Client: My target is the coupling protein CheW from unclassified Porticoccaceae: MSKVKQLFSAISSVASRFSESAHGLPAQKQIVEARKLIAFNLLGHSYLIPLNEVGEILELPKSTKLPRVKSWVTGLANVRGRLLPIIDLAAFLGGSLTSAARDRRVLVLDINNVYVGVVVDAVQGIKSLPVDQYQTVSSQCPMASFTDGVFVEKEQSIALFCARKLIEDDQFMSVAI

My starting minibinder is: SELERFAERMLKFFMGLARAVTEHIEENGGENSEEQRRRQEAVLPLIEEAIKEYARQLEELERRAAQ

In silico complex, binder last:
Amino acid sequence: MSKVKQLFSAISSVASRFSESAHGLPAQKQIVEARKLIAFNLLGHSYLIPLNEVGEILELPKSTKLPRVKSWVTGLANVRGRLLPIIDLAAFLGGSLTSAARDRRVLVLDINNVYVGVVVDAVQGIKSLPVDQYQTVSSQCPMASFTDGVFVEKEQSIALFCARKLIEDDQFMSVAI
Amino acid sequence: SELERFAERMLKFFMGLARAVTEHIEENGGENSEEQRRRQEAVLPLIEEAIKEYARQLEELERRAAQ
């Protein structure tokens, strides 16, 4: 019994890596694992963020400004009854948003009980990139502290924003002056 | 756990916002404009509710970890 279960487990693992629906049918194609990513612009650079780390993308909402907070805390918005802090990510990084206000977007970070909106210069769209195009290398960019590596596509490198690193950053959590 | 850590960080985040608003009200002592006071009075309860929600989430996570 245990050897048979081990064999089925091994077969199932191989099948899942190369076919999504092979039961009863021959495998017609190999499936390369890919990540769905949102492409966005900030401070003259392009970045990627995993789609599953963004709950939604908003036009810049009206927000209530707060006294005695860091300048990069834009304010608080009410989004369908939930309180969303709005963070000027460019200002947090020591720069300024360069896009026109109508082009700016808020990426709502919704991971592991985190709910915070970060303003970016633009959202370009969704990409699906093979995971084997990812390299863990340092980036020379404004967000270098909040990236782990880059996706390489057609001789271009695009850094992957790691929202967890932002949330774990003590300066980001230090909101009061 | 990461869930517990991040809930704790969001709690600290909102407590920082509440402190900033509260200290501003205290330092301006009755010189607040009616409009400013109205905004502060409206937003502070929302911040406090967020603090309570994150505190509740931490308590739930701690209860699960004790099992």
């Amino acid at each position: 019994m245990s050897k048979v279960k081990q064999l089925f487990s091994a077969i199932s693992s191989v099948a899942s890596r190369f076919s999504e629906s092979a039961h009863g049918l021959p495998a017609q194609k190999q499936i390369v694992e890919a990540r769905k990513l949102i492409a966005f612009n900030l401070l003259g650079h392009s970045y990627l963020i995993p789609l599953n780390e963004v709950g939604e993308i908003l036009e810049l909402p009206k927000s209530t400004k707060l006294p005695r907070v860091k300048s990069w805390v834009t304010g608080l918005a009410n989004v369908r009854g939930r309180l969303l802090p709005i963070i000027d990510l460019a200002a947090f990084l020591g720069g300024s948003l360069t896009s026109a206000a109508r082009d700016r977007r808020v990426l709502v970070l919704d991971i592991n009980n985190v709910y915070v909106g970060v303003v970016v210069d633009a959202v370009q769209g969704i990409k699906s990139l093979p995971v084997d195009q990812y390299q863990t290398v340092s980036s020379q960019c404004p967000m270098a502290s909040f990236t782990d590596g880059v996706f390489v596509e057609k001789e271009q490198s695009i850094a992957l924003f790691c929202a967890r690193k932002l949330i774990e950053d003590d300066q980001f959590m230090s909101v009061a002056i | 756990s990461e869930l517990e850590r991040f809930a704790e960080r969001m709690l600290k985040f909102f407590m920082g916002l509440a402190r900033a608003v509260t200290e501003h009200i205290e330092e301006n002592g009755g010189e607040n404009s009616e409009e400013q006071r109205r905004r502060q009075e409206a937003v502070l309860p929302l911040i406090e509710e967020a603090i309570k929600e994150y505190a509740r989430q931490l308590e739930e996570l701690e209860r699960r970890a004790a099992q």

Where do they meet?

Consultant: The binder's first helix lies along a hydrophobic stretch of CheW that includes L66, L83, P85, V114, M173 and V175. Target R164, E168 and D170 flank one end, and P67 and R68 the other. The second helix adds support. Every structure and binding effect here is computed, not measured. Each design is compared with the best so far, the template.

Client: What do F14Y and A50L together do to affinity? Binder F14 rests on target L83 and P85, and A50 grazes L83.

Consultant: They reduce predicted affinity, so the template stays. Y14 trades L83 for a hydrogen bond to the Y115 backbone, while L50 settles on L83. A polar hydroxyl may suit this greasy patch poorly, but either mutation could be responsible.

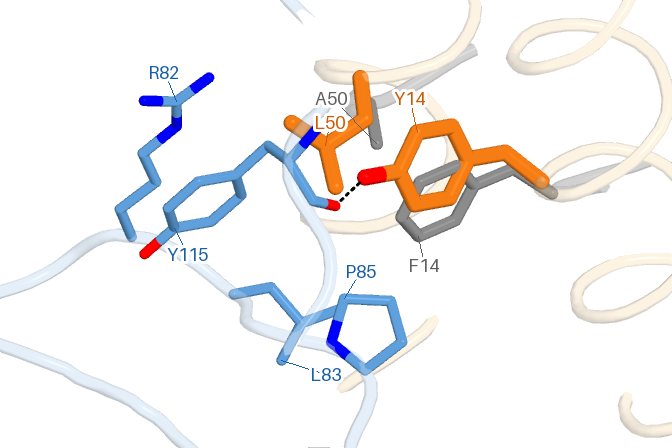
F14Y and A50L near target L83, P85 and Y115, with old side chains gray, new ones orange and target residues blue. Here and below, any dashes link polar atoms that lie close in one sampled model; some don't hold up in repeat predictions, and the text doesn't count them.

Client: After L17F and A55R, which way does binding go? Binder L17 touches target L66 and V175, while A55 has no lasting contact.

Consultant: Predicted binding goes up, and both mutations enter the template. F17 keeps those contacts and adds V73, L76 and P85, while binder F13 gains I87, V116 and F172. R55 stays off the target, so the likelier cause is the ring filling a hydrophobic hollow.

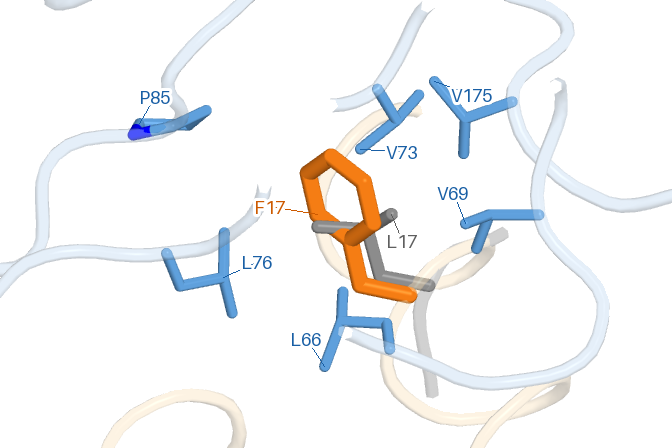
L17F among target L66, V69, V73, L76, P85 and V175.

Client: Is F14Y alone worth synthesizing for tighter binding? F14 still lies on target L83 and P85.

Consultant: No, it is predicted to bind worse. Y14 keeps both contacts and hydrogen-bonds to the L83 backbone. That bond probably fails to repay the cost of stripping water from the hydroxyl.

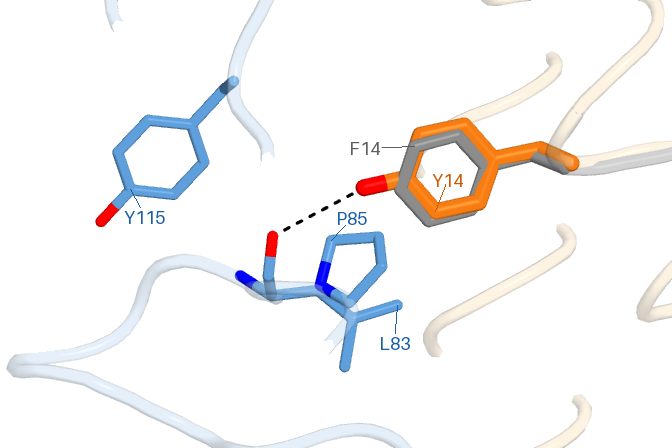
F14Y beside target L83, P85 and Y115.

Client: State how F13M alters the interaction. Binder F13 contacts target P85, I87, V116, F172, M173 and V175.

Consultant: The modelled interaction is enhanced, and M13 joins the template. It keeps all those partners except I87, and binder R9 gains a hydrogen bond to the D169 backbone. A flexible hydrophobic chain may fit this pocket more comfortably than a rigid ring.

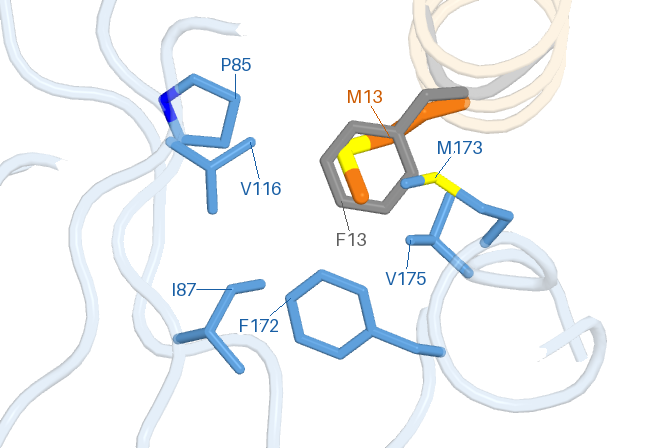
F13M among target P85, I87, V116, F172, M173 and V175.

Client: Does a design with E2Y, F17M and A20G gain or lose affinity? Binder E2 bonds to target N112 and R164, F17 fills its hollow, and A20 touches R68.

Consultant: It loses a great deal of predicted affinity. Y2 gives up the hydrogen bond and salt bridge, M17 misses V69 and V73, and G20 only skims the target. Glycine may also loosen the helix. The blame cannot be divided among them.

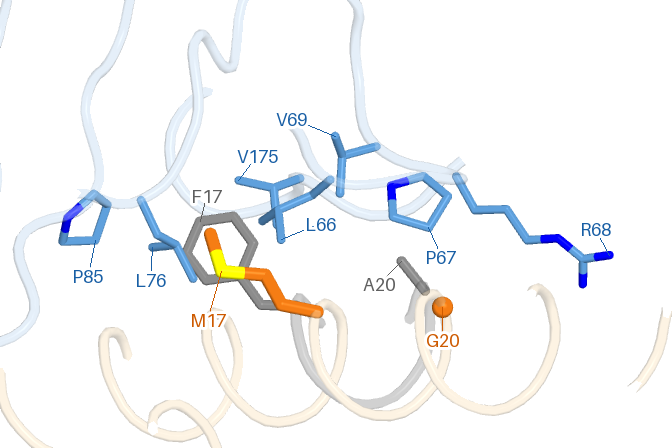
F17M and A20G near target L66, P67, R68, L76 and P85.

Client: Should R9N, R19Q and E23T keep, gain or lose binding? Binder R9 pairs with target D170 and bonds to the backbone of I167, E168 and D169. R19 brushes A176, and E23 brushes R68.

Consultant: They are predicted to keep it, and the template stands. N9 retains the I167 bond and touches M173, Q19 has no stable contact, and T23 leans on R68. The lost salt bridge may be worth little because water competes for it.

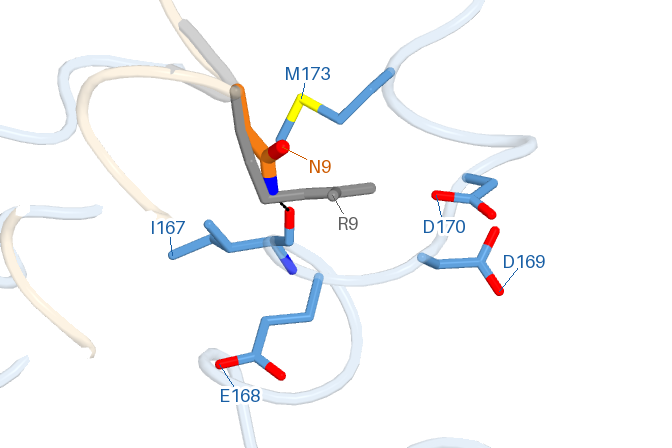
R9N beside target I167, E168, D169, D170 and M173.

Client: What do L3Q, Q40F and Q57R do to affinity? Binder L3 touches target N112, Q40 touches P67, and Q57 just reaches N113.

Consultant: They raise predicted affinity, and all are carried forward. Q3 stays on N112 and adds a hydrogen bond to N113 involving backbone. F40 lies on P67, and R57 bonds to N113, despite sitting near the positive R82. Polar partners plausibly suit the asparagines, and a ring the proline, but no mutation is isolated.

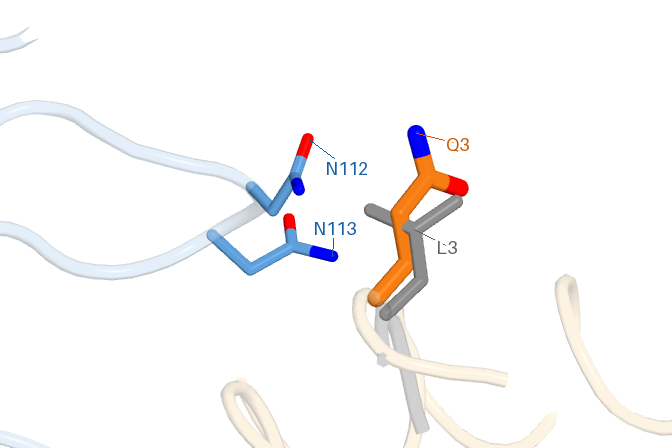
L3Q beside target N112 and N113.

Client: After F6M, E23T and L58I, where does binding go? Binder F6 contacts target N112, V114, R164, I167 and E168. E23 skims R68, and L58 is away from the interface.

Consultant: Predicted binding stays level, so none is adopted. M6 reaches the same residues, T23 meets R68, and I58 stays clear. Binder M10 gains Y115 and K12 gains M173, perhaps offsetting the loss of E2's salt bridge.

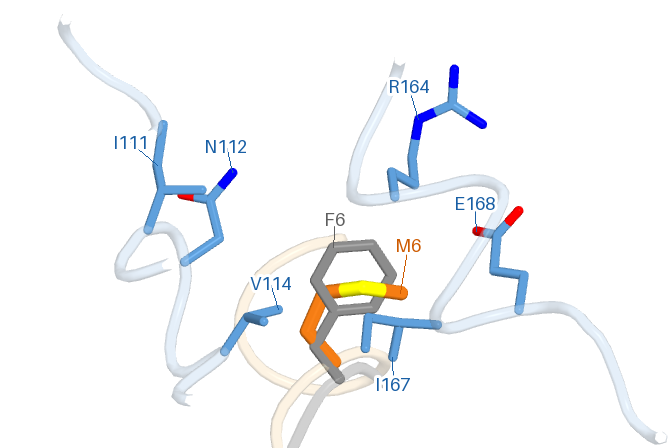
F6M among target N112, V114, R164, I167 and E168.

Client: Is F6M with F14W worth making? F6 has those same partners, and F14 sits against target L83 and P85.

Consultant: Probably not, as predicted binding looks unchanged. M6 again covers the phenylalanine's site, with E2's salt bridge lost. W14 extends to L76, but the extra reach brings no evident benefit in this pairing.

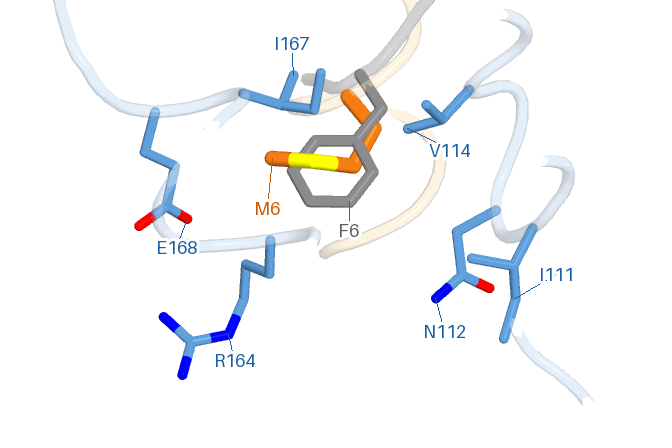
F6M near target I111, V114, R164 and I167.

Client: State how F6M with just E23T alters the interaction. F6 lies between target V114 and I167, and E23 at the fringe of R68.

Consultant: The computed interaction is essentially unaltered. M6 preserves the contacts and T23 rests on R68. Position 6 seems to accept either hydrophobic side chain.

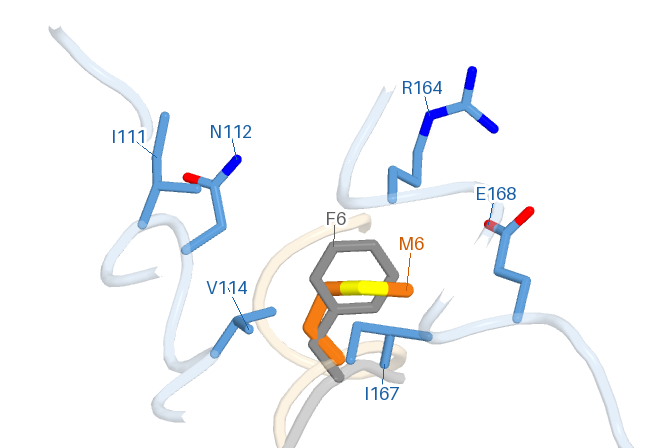
F6M with target N112, V114, I167 and E168.

Client: Do F14W and L46E gain or lose affinity? Binder F14 and L46 both touch target L83, and F14 also touches P85.

Consultant: Neither, by prediction. W14 adds L76, while E46 nearly lets go of L83. Position 46 may be peripheral enough to tolerate a charge.

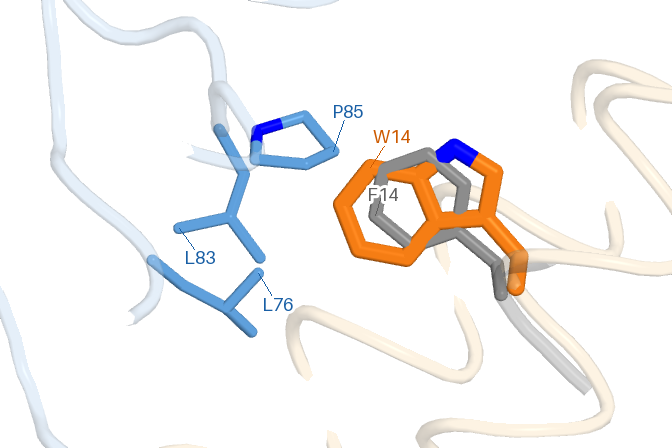
F14W beside target L76, L83 and P85.

Client: Should R9L with F14W keep, gain or lose binding? R9 makes its backbone bonds and salt bridge to target D170, and F14 covers L83 and P85.

Consultant: It is expected to keep it. L9 loses the polar bonds but still lies against I167, E168 and M173, and W14 again reaches L76. This suggests that arginine is dispensable here.

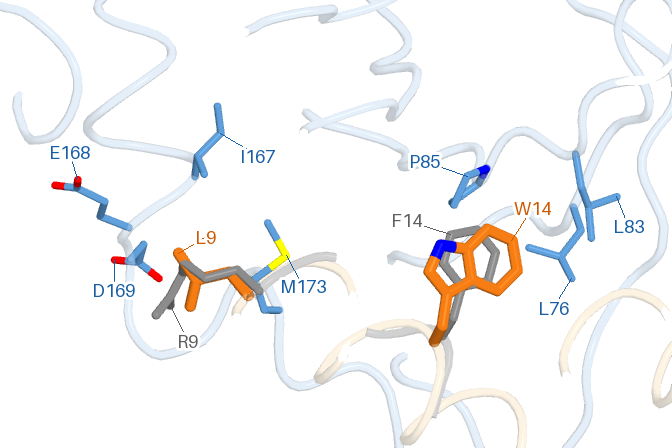
R9L and F14W with target L76, L83, P85, I167, E168 and M173.

Client: What do E2F, M13K and L46I do to affinity? Binder E2 pairs with target R164, M13 nestles among P85, F172, M173 and V175, and L46 touches L83.

Consultant: They sharply reduce predicted affinity. No reliable bound arrangement emerges, so new contacts are unknown. Burying lysine's charge in a hydrophobic pocket is a plausible cause, though losing E2 could also matter.

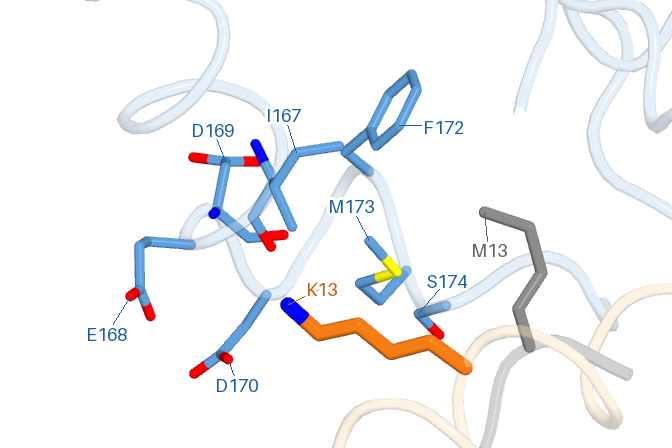
M13K laid onto the template's pose, near target D170, F172 and M173.

Client: After R5E and G16P, which way does binding move? Binder R5 forms a salt bridge with target E168, and G16 passes close to V175 and A176.

Consultant: Predicted binding falls steeply. E5 loses contact, P16 presses on V175, and binder R9 loses backbone bonds. E168 may repel the new glutamate, and proline probably distorts the helix. Either could dominate.

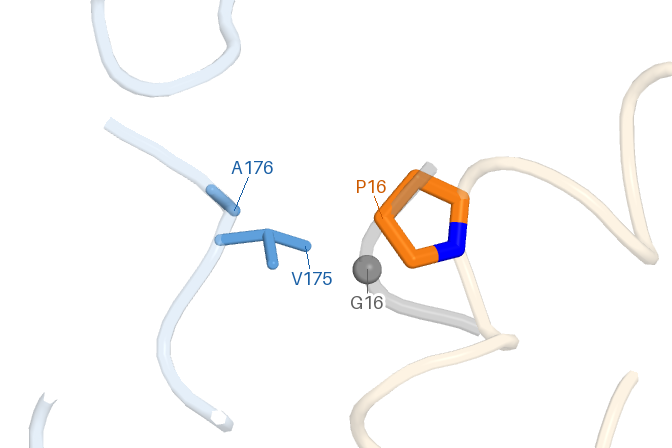
G16P beside target V175 and A176.

Client: Is F14W worth synthesizing by itself? F14's partners remain target L83 and P85.

Consultant: Probably not, since predicted binding is about the same. W14 keeps both and adds L76. There seems to be room for a larger ring, but no reward for it.

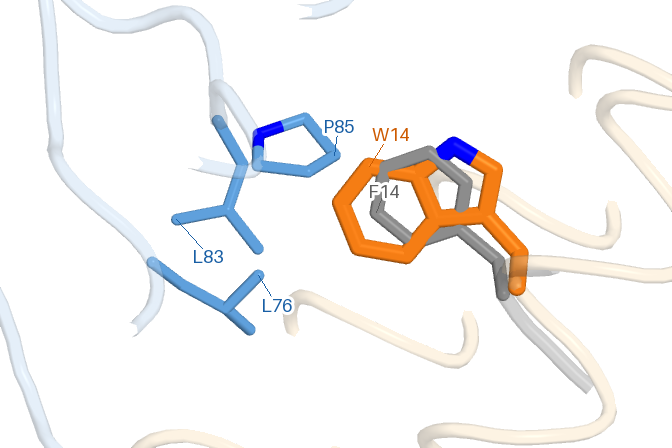
F14W against target L76, L83 and P85.

Client: State how E23D and L61A alter the interaction. Binder E23 only grazes target R68, and L61 grazes N113.

Consultant: They leave the modelled interaction much as it is. D23 remains marginal, A61 loses touch, and binder R57 settles against N113. Both positions probably lie too near the rim to matter much.

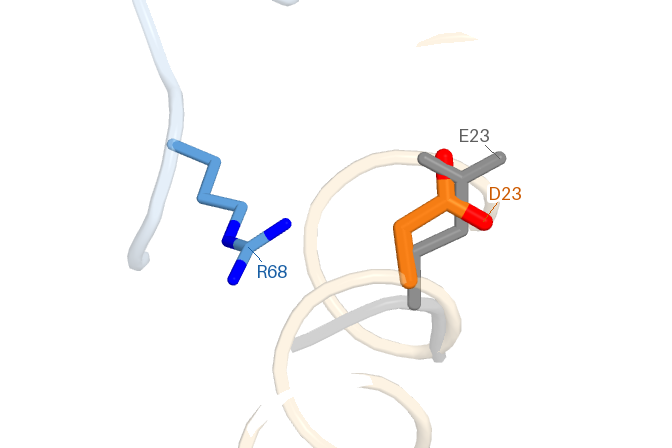
E23D beside target R68.

Client: Do A7S and M13R gain or lose affinity? Binder A7 touches target N113, and M13 occupies the pocket by P85 and F172.

Consultant: They lose heavily in the prediction, with no trustworthy binding pose to inspect. As with lysine, a buried charge at position 13 is the likely problem, although neither mutation appears alone.

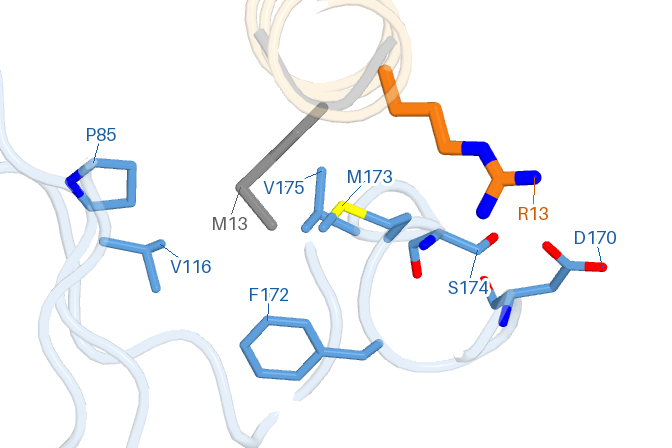
M13R laid onto the template's pose, near target P85, V116, F172 and M173.

Client: Which design is best overall?

Consultant: The one carrying L3Q, F13M, L17F, Q40F, A55R and Q57R. It is predicted to bind far better than the start, with a confidently modelled interface.

Its sequence is: SEQERFAERMLKMFMGFARAVTEHIEENGGENSEEQRRRFEAVLPLIEEAIKEYRRRLEELERRAAQ

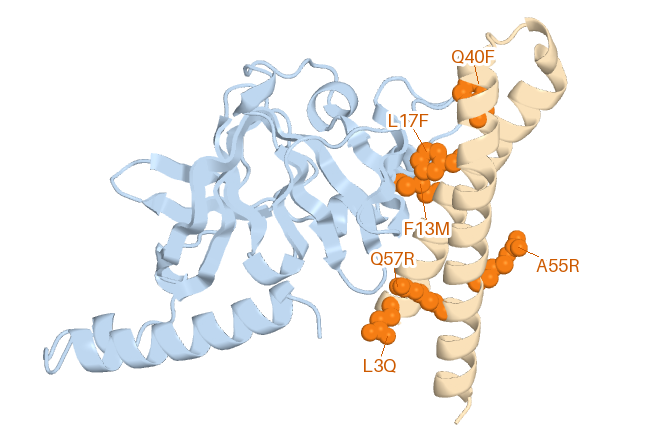
The final complex, with target pale blue, binder pale orange and side chains that differ from the start as orange spheres.

Client: So what does CheW want from a binder?

Consultant: The predictions favor a hydrophobic face on an unbroken first helix. That means methionine at binder position 13 against target F172 and M173, phenylalanine at 17 by L66 and L76, phenylalanine or tryptophan at 14, and phenylalanine or methionine at 6.

Around that core, they favor keeping binder E2 and R5 opposite target R164 and E168, with Q3 and R57 by N113 and F40 on P67, though these are only assessed in combinations. Positions 9, 23, 46 and 61 appear tolerant.

They disfavor tyrosine at 14 and, on evidence from combined mutations, a positive charge at 13, an aromatic at 2, glutamate at 5, proline at 16, and methionine at 17 with glycine at 20.